Scientist: The target is a peptidase C39 domain-containing protein from a Chthoniobacterales bacterium.

Target sequence: MKDGARPTSALLAPVDALGDEVAALSPSVQRKEAREVAACAVSTSRKLALDYRVSGPALFQNFLVNVGMRERGLCYQWTEDLLAELQKLKLSSVELDWGVARAGTLREHNCVVVKAKKASFEEGLVLDPWRRGGRLFWTQVEDDHYPWRKDESRYARARLARATSARLGSERAMQTANSANGKSRALAGATSR

Starting minibinder: GKLTRAELMEKLAREYLELEEEAEESDPDELDEKFLEKMKKLMRMYFDHKGENGSVDDFPIVN

Folding the sequences together gives this model.
């Protein structure tokens, strides 16, 4: 049986592997949701590498951002952007958290954590797109060498920033449409010459 | 000798990769003063090449 709409098996391997691990978090995790999280996380991580114009290892990307040669790609920015995409999913059997390690230090790290609903943070999976420059890294929270802790304030700030951006984007689109109507009248007169 | 901008960026990318590999081999419980000093050195190398005497100590190294 051949599914011509699906990518090759090499392109599906990380989605299948992560989906299985998300589904294994608890019997209560719906396999459909586990697959959706995995597909979204893997594809978003790859897309962010392109958007951020990643051209080297993770610390080099941080350097490029810090000196102004890139606009985004610090670890927390990857976490913000990945979380924003995952939150578009309608998830009922899994939850998302923000993980932070060594908060407030020069070695601070950030990640998304996915866990079964009602499970503890420590029972979740780390989703880290930064560490391998868009090749999503995942592991159990307790298996990672970073001392991850749940951070509700960073989660709340990311939700607020996303809601604000959507509202401003809608307002700018409306303002642009109004300006285009006025400019269209003026430009139509100019272009007839 | 003097590096072009492109050669400098390739060198910096390699140096940051080596720093990542060294950090992965380090005991996570040890304060890594050598790690921090290496990051500052690479930042100074960049600013020195540009002819700017930027304050590396004031420059945030944000993750």
């Amino acid at each position: 049986m051949k599914d011509g709409a699906r990518p090759t098996s090499a392109l599906l391997a990380p989605v299948d592997a992560l989906g299985d691990e998300v589904a294994a978090l608890s019997p209560s995790v719906q396999r459909k949701e586990a697959r959706e999280v995995a597909a979204c996380a893997v594809s978003t991580s790859r897309k962010l590498a392109l958007d951020y114009r990643v051209s080297g290892p993770a610390l080099f990307q941080n350097f490029l951002v810090n000196v102004g040669m890139r606009e985004r790609g610090l670890c927390y920015q990857w976490t913000e952007d990945l979380l924003a995409e995952l939150q578009k999913l309608k998830l009922s059997s899994v939850e998302l958290d923000w993980g932070v390690a060594r908060a407030g230090t020069l070695r601070e790290h950030n990640c998304v954590v996915v866990k079964a609903k009602k499970a503890s943070f420590e029972e979740g999976l780390v989703l880290d797109p930064w560490r391998r420059g868009g090749r999503l890294f995942w592991t159990q929270v307790e298996d990672d060498h970073y001392p991850w802790r749940k951070d509700e304030s960073r989660y709340a700030r990311a939700r607020l920033a996303r809601a604000t951006s959507a509202r401003l984007g809608s307002e700018r689109a409306m303002q642009t449409a109004n300006s285009a109507n006025g400019k269209s009248r003026a430009l139509a007169g100019a272009t007839s010459r | 000798g003097k590096l072009t901008r492109a050669e400098l960026m390739e060198k910096l990318a390699r140096e940051y990769l080596e720093l990542e590999e060294e950090a992965e081999e380090s005991d996570p419980d040890e304060l890594d003063e050598k790690f921090l000093e290496k990051m500052k050195k690479l930042m100074r190398m960049y600013f020195d090449h540009k002819g700017e005497n930027g304050s590396v100590d004031d420059f945030p190294i944000v993750n």

Colleague: Every structure and binding effect here is a prediction, not an experimental finding.

Scientist: Will the binder swaps L19E and N63D let it engage the target more strongly?

Colleague: No, far less strongly, the predictions say. In the starting design, our template, L19 rests against target L59 and N63 hydrogen-bonds to target E108's backbone. The variant finds no reliable placement. Acids beside a leucine and a glutamate may both be costly.

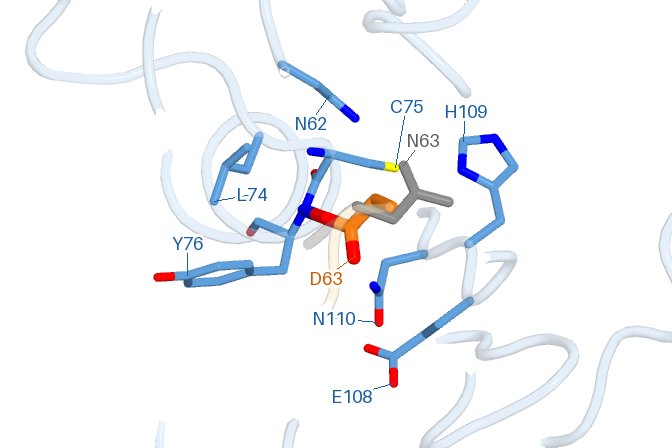
N63D near target N62, Y76 and E108, with the old side chain gray, the new one orange and target residues blue. These views use one predicted model apiece and draw its polar contacts as dashes; the description keeps to bonds found in a majority of the models.

Scientist: Is there any binding benefit from L12K with P28S?

Colleague: None. The pair is a large predicted liability. L12 lies against target F60 and F63, while loop residue P28 only grazes the target. No convincing complex forms, and I suspect the charge placed against those rings.

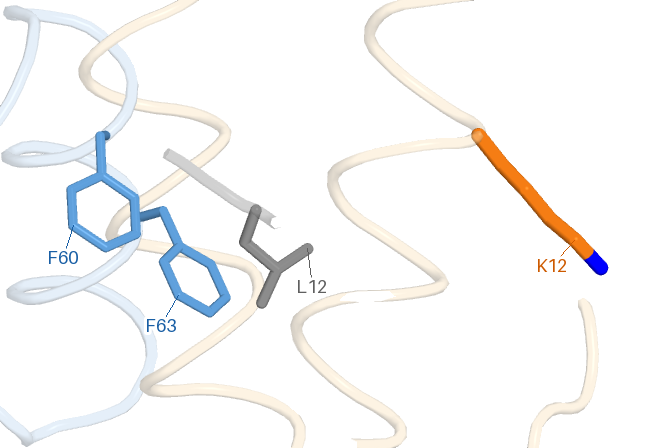
L12K laid onto the template's pose, beside target F60 and F63.

Scientist: Do L17R and L36F strengthen binding?

Colleague: No, predicted binding stays about the same, so the template stands. Position 17 still meets target P57, and 36 still meets target L106. Arginine's long stem can plausibly stand in for leucine.

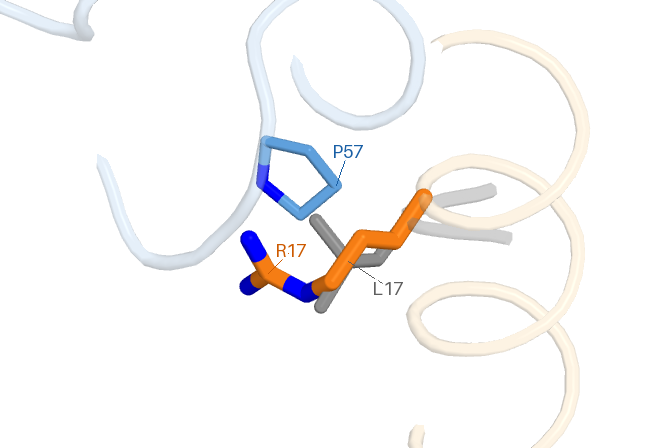
L17R beside target P57.

Scientist: Do M43F and Y46H render the binder less effective?

Colleague: Yes, far less effective in the model. Both original second-helix residues cover target F63 and V67, and Y46 also reaches M69. The variant has no dependable pose. A stiffer side chain and a smaller, more polar ring could each disturb that greasy patch.

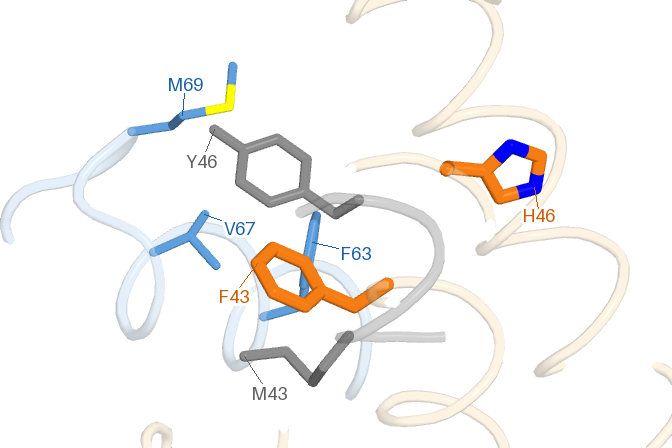
M43F and Y46H laid onto the template's pose, with target F63, V67 and M69.

Scientist: What would you anticipate from Y16W with F59V?

Colleague: A steep predicted decline. Binder Y16 spans target L59, F60 and F63, and binder F59 leans on target N66 and V67. The placement becomes uncertain, perhaps from crowding at 16 or lost coverage at 59.

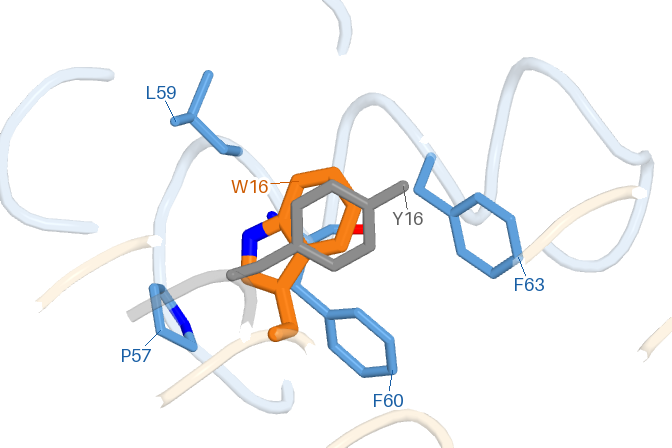
Y16W among target P57, L59, F60 and F63.

Scientist: What's the effect of Y16W with N63Q?

Colleague: Negative, and strongly so in the prediction. With Y16's hydrophobic contacts and N63's hydrogen bond both altered, no trustworthy pose emerges. Tryptophan is common to both trials and may be too bulky, though it never appears alone.

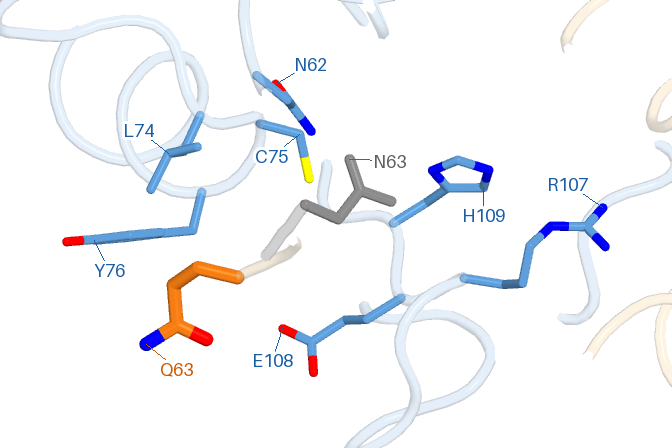
N63Q near target N62, Y76 and E108.

Scientist: Will L19M, D32E, M43V and N63H make it engage more strongly?

Colleague: No, much less strongly, as modelled. These disturb the contacts with target L59, R107, F63 and V67, and the bond to E108. With no credible complex, I can't single out a cause.

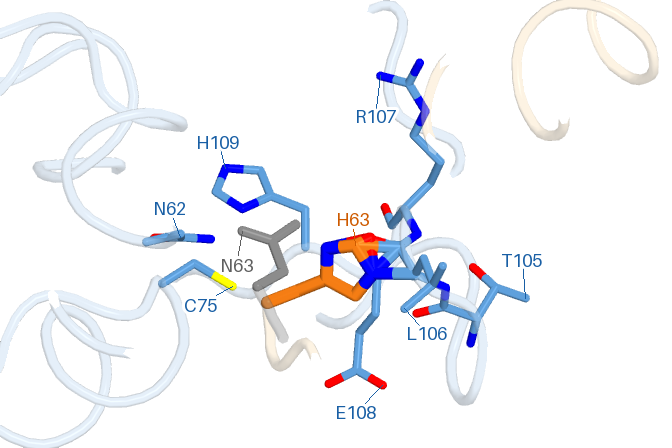
N63H near target L106, R107 and E108.

Scientist: Any benefit from L19F, E20D, M43F and V62T?

Colleague: None, they're a predicted liability. The binder shifts. F19 moves from target L59 to P57 and F60, T62 leaves target L74 and Y76, and F43 keeps its predecessor's partners. D20 loses E20's hydrogen bonds to the backbone of target A58 and L59, possibly because it's too short. New salt bridges to target R131 and R135 apparently don't compensate.

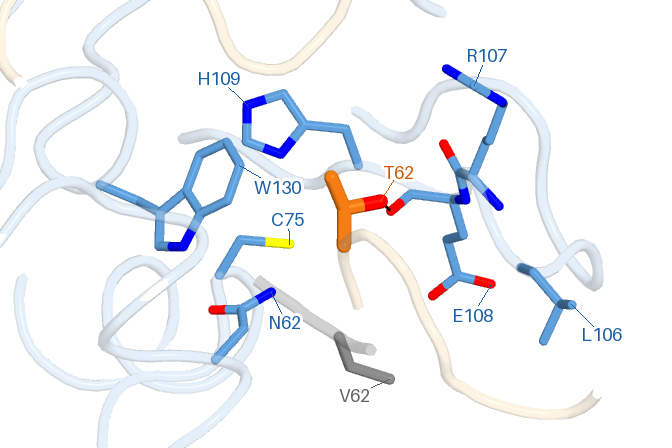
V62T near target N62, L106, R107 and E108, with the old binder laid onto the new pose.

Scientist: Do R5H and E20Q strengthen binding?

Colleague: Yes, predicted binding strengthens, and this becomes the template. Position 5 only brushes target M69 either way. Q20 keeps the backbone bonds to target A58 and L59 and adds one to R131. Glutamine has glutamate's reach but can also donate hydrogen bonds, making it the likelier contributor.

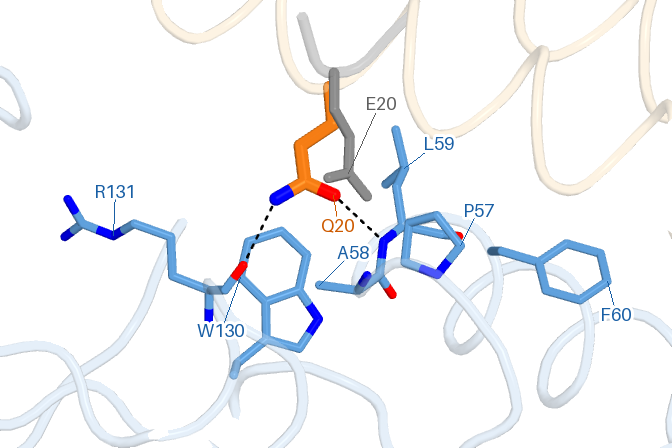
E20Q beside target A58, L59, W130 and R131.

Scientist: Do S26L and F47W make the binder less effective?

Colleague: Yes, far less, by prediction. S26 only skims target R107, and F47 skims target V67, yet the variant has no reliable pose. Such light contacts don't explain the loss.

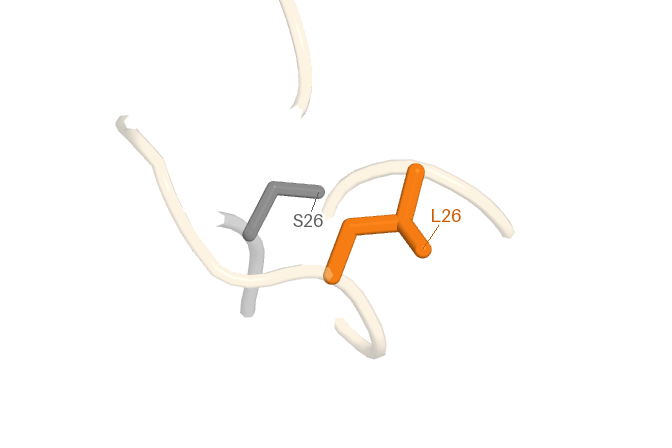
S26L, with no target residue close enough to draw.

Scientist: What would you expect from A13S with F35M?

Colleague: Essentially no predicted change, so neither is kept. S13 touches target F60 as alanine does. M35 holds target L59 and R107 but lets go of L106, suggesting that the ring is dispensable.

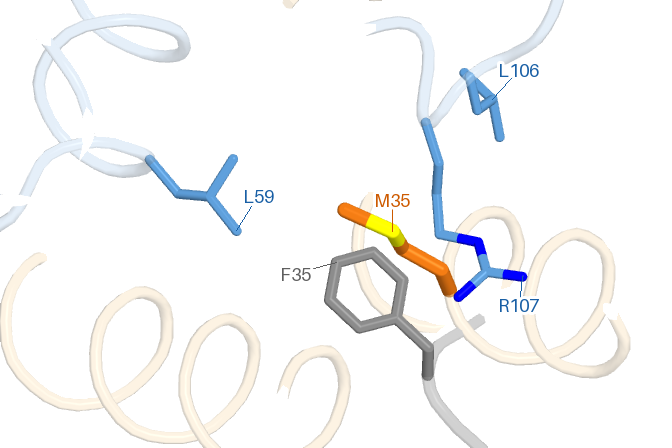
F35M beside target L59, L106 and R107.

Scientist: And the effect of L31M with V62R?

Colleague: Positive, as computed, and both enter the template. M31 touches target R107 more lightly than leucine does. R62 retains valine's contact with target L74 and its main-chain hydrogen bond to N66. The contacts don't explain the gain.

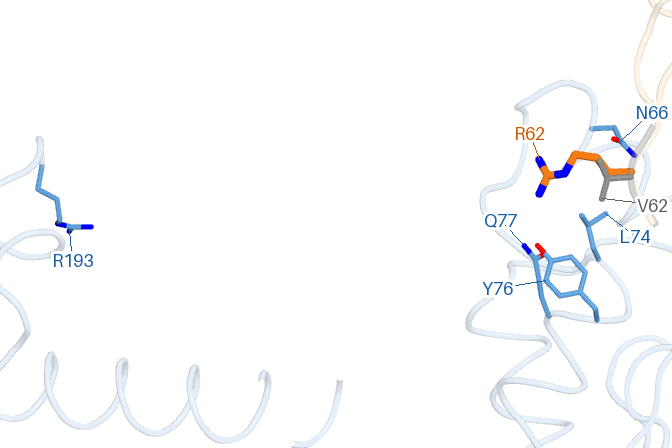
V62R near target N66, L74 and Y76.

Scientist: Will A13S, M43A, F59M and N63V give stronger engagement?

Colleague: No, the model has it about as strong, and the template stays. S13 keeps target F60. A43 nearly leaves target F63 and V67, and M59 gives up target N66, while binder F47 settles onto V67, perhaps compensating. V63 still touches target L106 but lacks the hydrogen bond N63 makes to that backbone in this template.

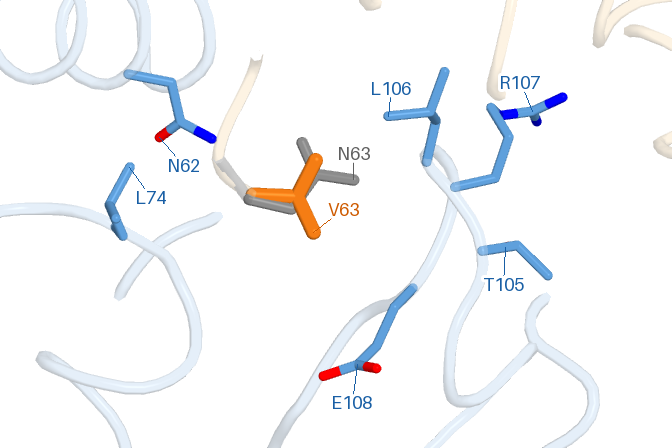
N63V near target T105, L106 and E108.

Scientist: Any benefit from A13S, Y16T, F35M and N63V?

Colleague: Yes, a predicted benefit, and all four join the template. S13 keeps target F60, M35 keeps L59 and L106, V63 keeps L106, and T16 still reaches L59, F60 and F63. Binder M39 and L42 now meet target F63, and binder D27 forms a salt bridge with target R102. The smaller threonine may let the helices settle differently. The other swaps appear in neutral trials, which points to Y16T without isolating it.

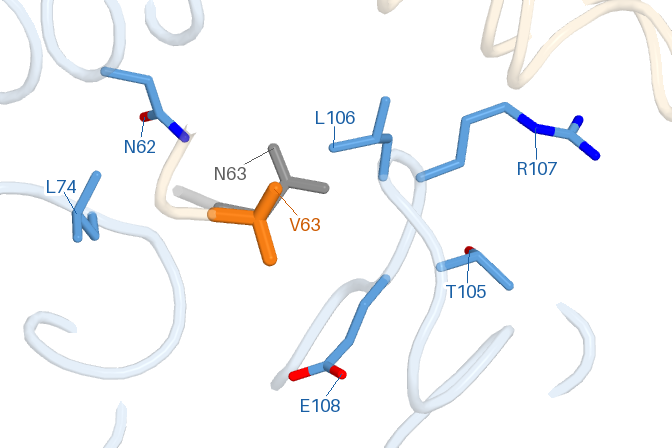
N63V beside target N62, L74 and L106.

Scientist: Do L17I, D32E, M35A and V63M strengthen binding?

Colleague: No, predicted binding gets much weaker. I17 keeps target P57, and M63 adds target L59, but A35 loses L59 and L106. E32 trades a salt bridge with target R107 for contact with L106, and binder D27's bridge to target R102 goes too. A cavity at 35 and lost charge pairing are plausible causes.

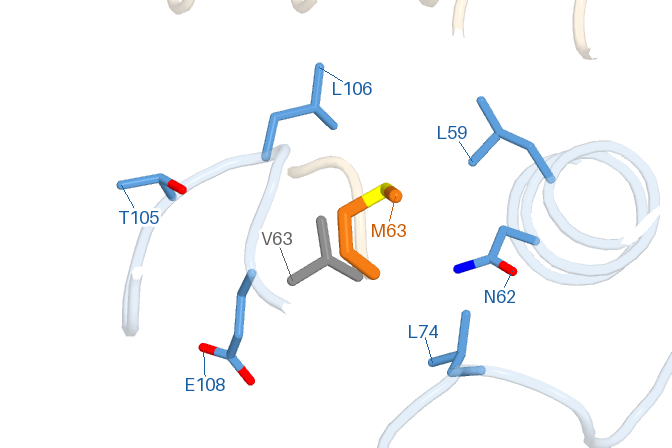
V63M near target L59, N62 and L106.

Scientist: Do E25Y and F59M leave the binder less effective?

Colleague: No, equally effective in the prediction, so the template holds. Y25 reaches target H145, where glutamate has no steady partner, while M59 loosens the contact with target N66. Those effects may be minor or may cancel.

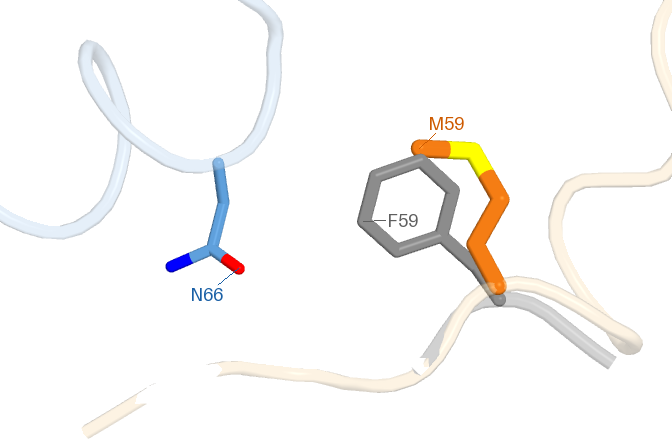
F59M beside target N66.

Scientist: What would you anticipate from L42E with R62P?

Colleague: A sharp predicted decline. L42 sits on target F63. In this template, R62 touches target L74 and hydrogen-bonds to N66 and Y76. The variant has no convincing placement. Glutamate brings charge to a hydrophobic patch, and proline lacks a backbone NH, so either could be responsible.

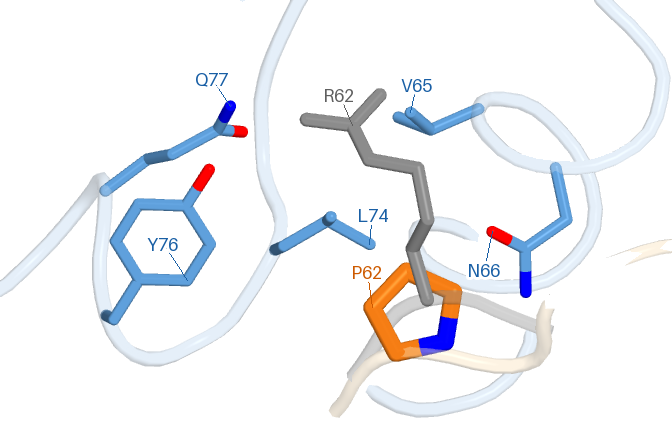
R62P near target N66, L74 and Y76.

Scientist: What do S13N and L17M do?

Colleague: Negative, in the model. N13 keeps target F60 and adds a hydrogen bond to target S55's backbone, while M17 keeps target P57. The contacts don't account for the decline, though asparagine is relatively poor in helices.

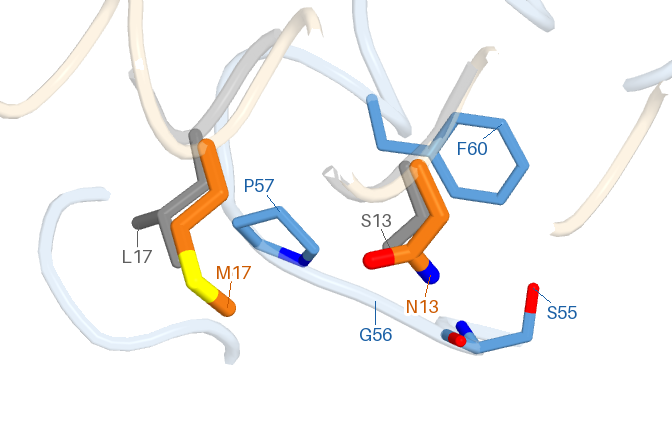
S13N and L17M near target S55, P57 and F60.

Scientist: Which design comes out best overall?

Colleague: The template carrying R5H, A13S, Y16T, E20Q, L31M, F35M, V62R and N63V. Its predicted binding is far better than the start's, with a confidently modelled interface.

Final sequence: GKLTHAELMEKLSRETLELQEEAEESDPDEMDEKMLEKMKKLMRMYFDHKGENGSVDDFPIRV

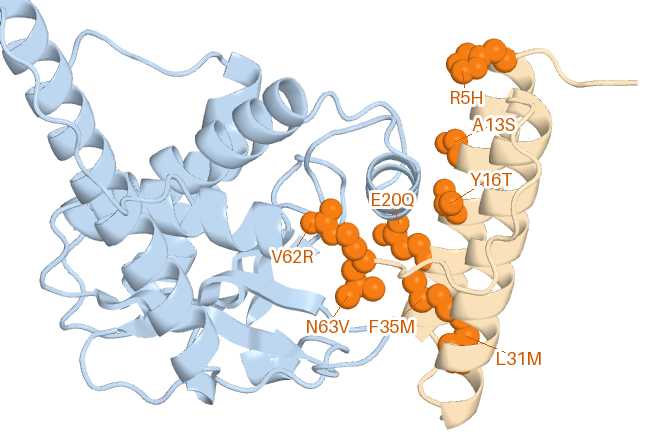
The final complex, with the target pale blue, the binder pale orange and side chains that differ from the start as orange spheres.

Scientist: So what does this target want from a binder?

Colleague: The predictions favor hydrophobic coverage of target L59, F60, F63, V67 and M69, supplied by binder M9, L12, L19, M39, L42, M43 and Y46, with compact residues at 13 and 16. Target L106 takes nonpolar side chains at binder 35, 36, 61 and 63.

Around that core, they favor glutamine at binder 20 for backbone hydrogen bonds, aspartates at 27 and 32 facing target R102 and R107, and arginine at 62 beside target L74 and Y76.

They argue against charges at binder 12, 19 or 42, tryptophan at 16, shorter side chains at 20 or 35, and proline at 62. Every swap comes with others, so each of these preferences is an inference.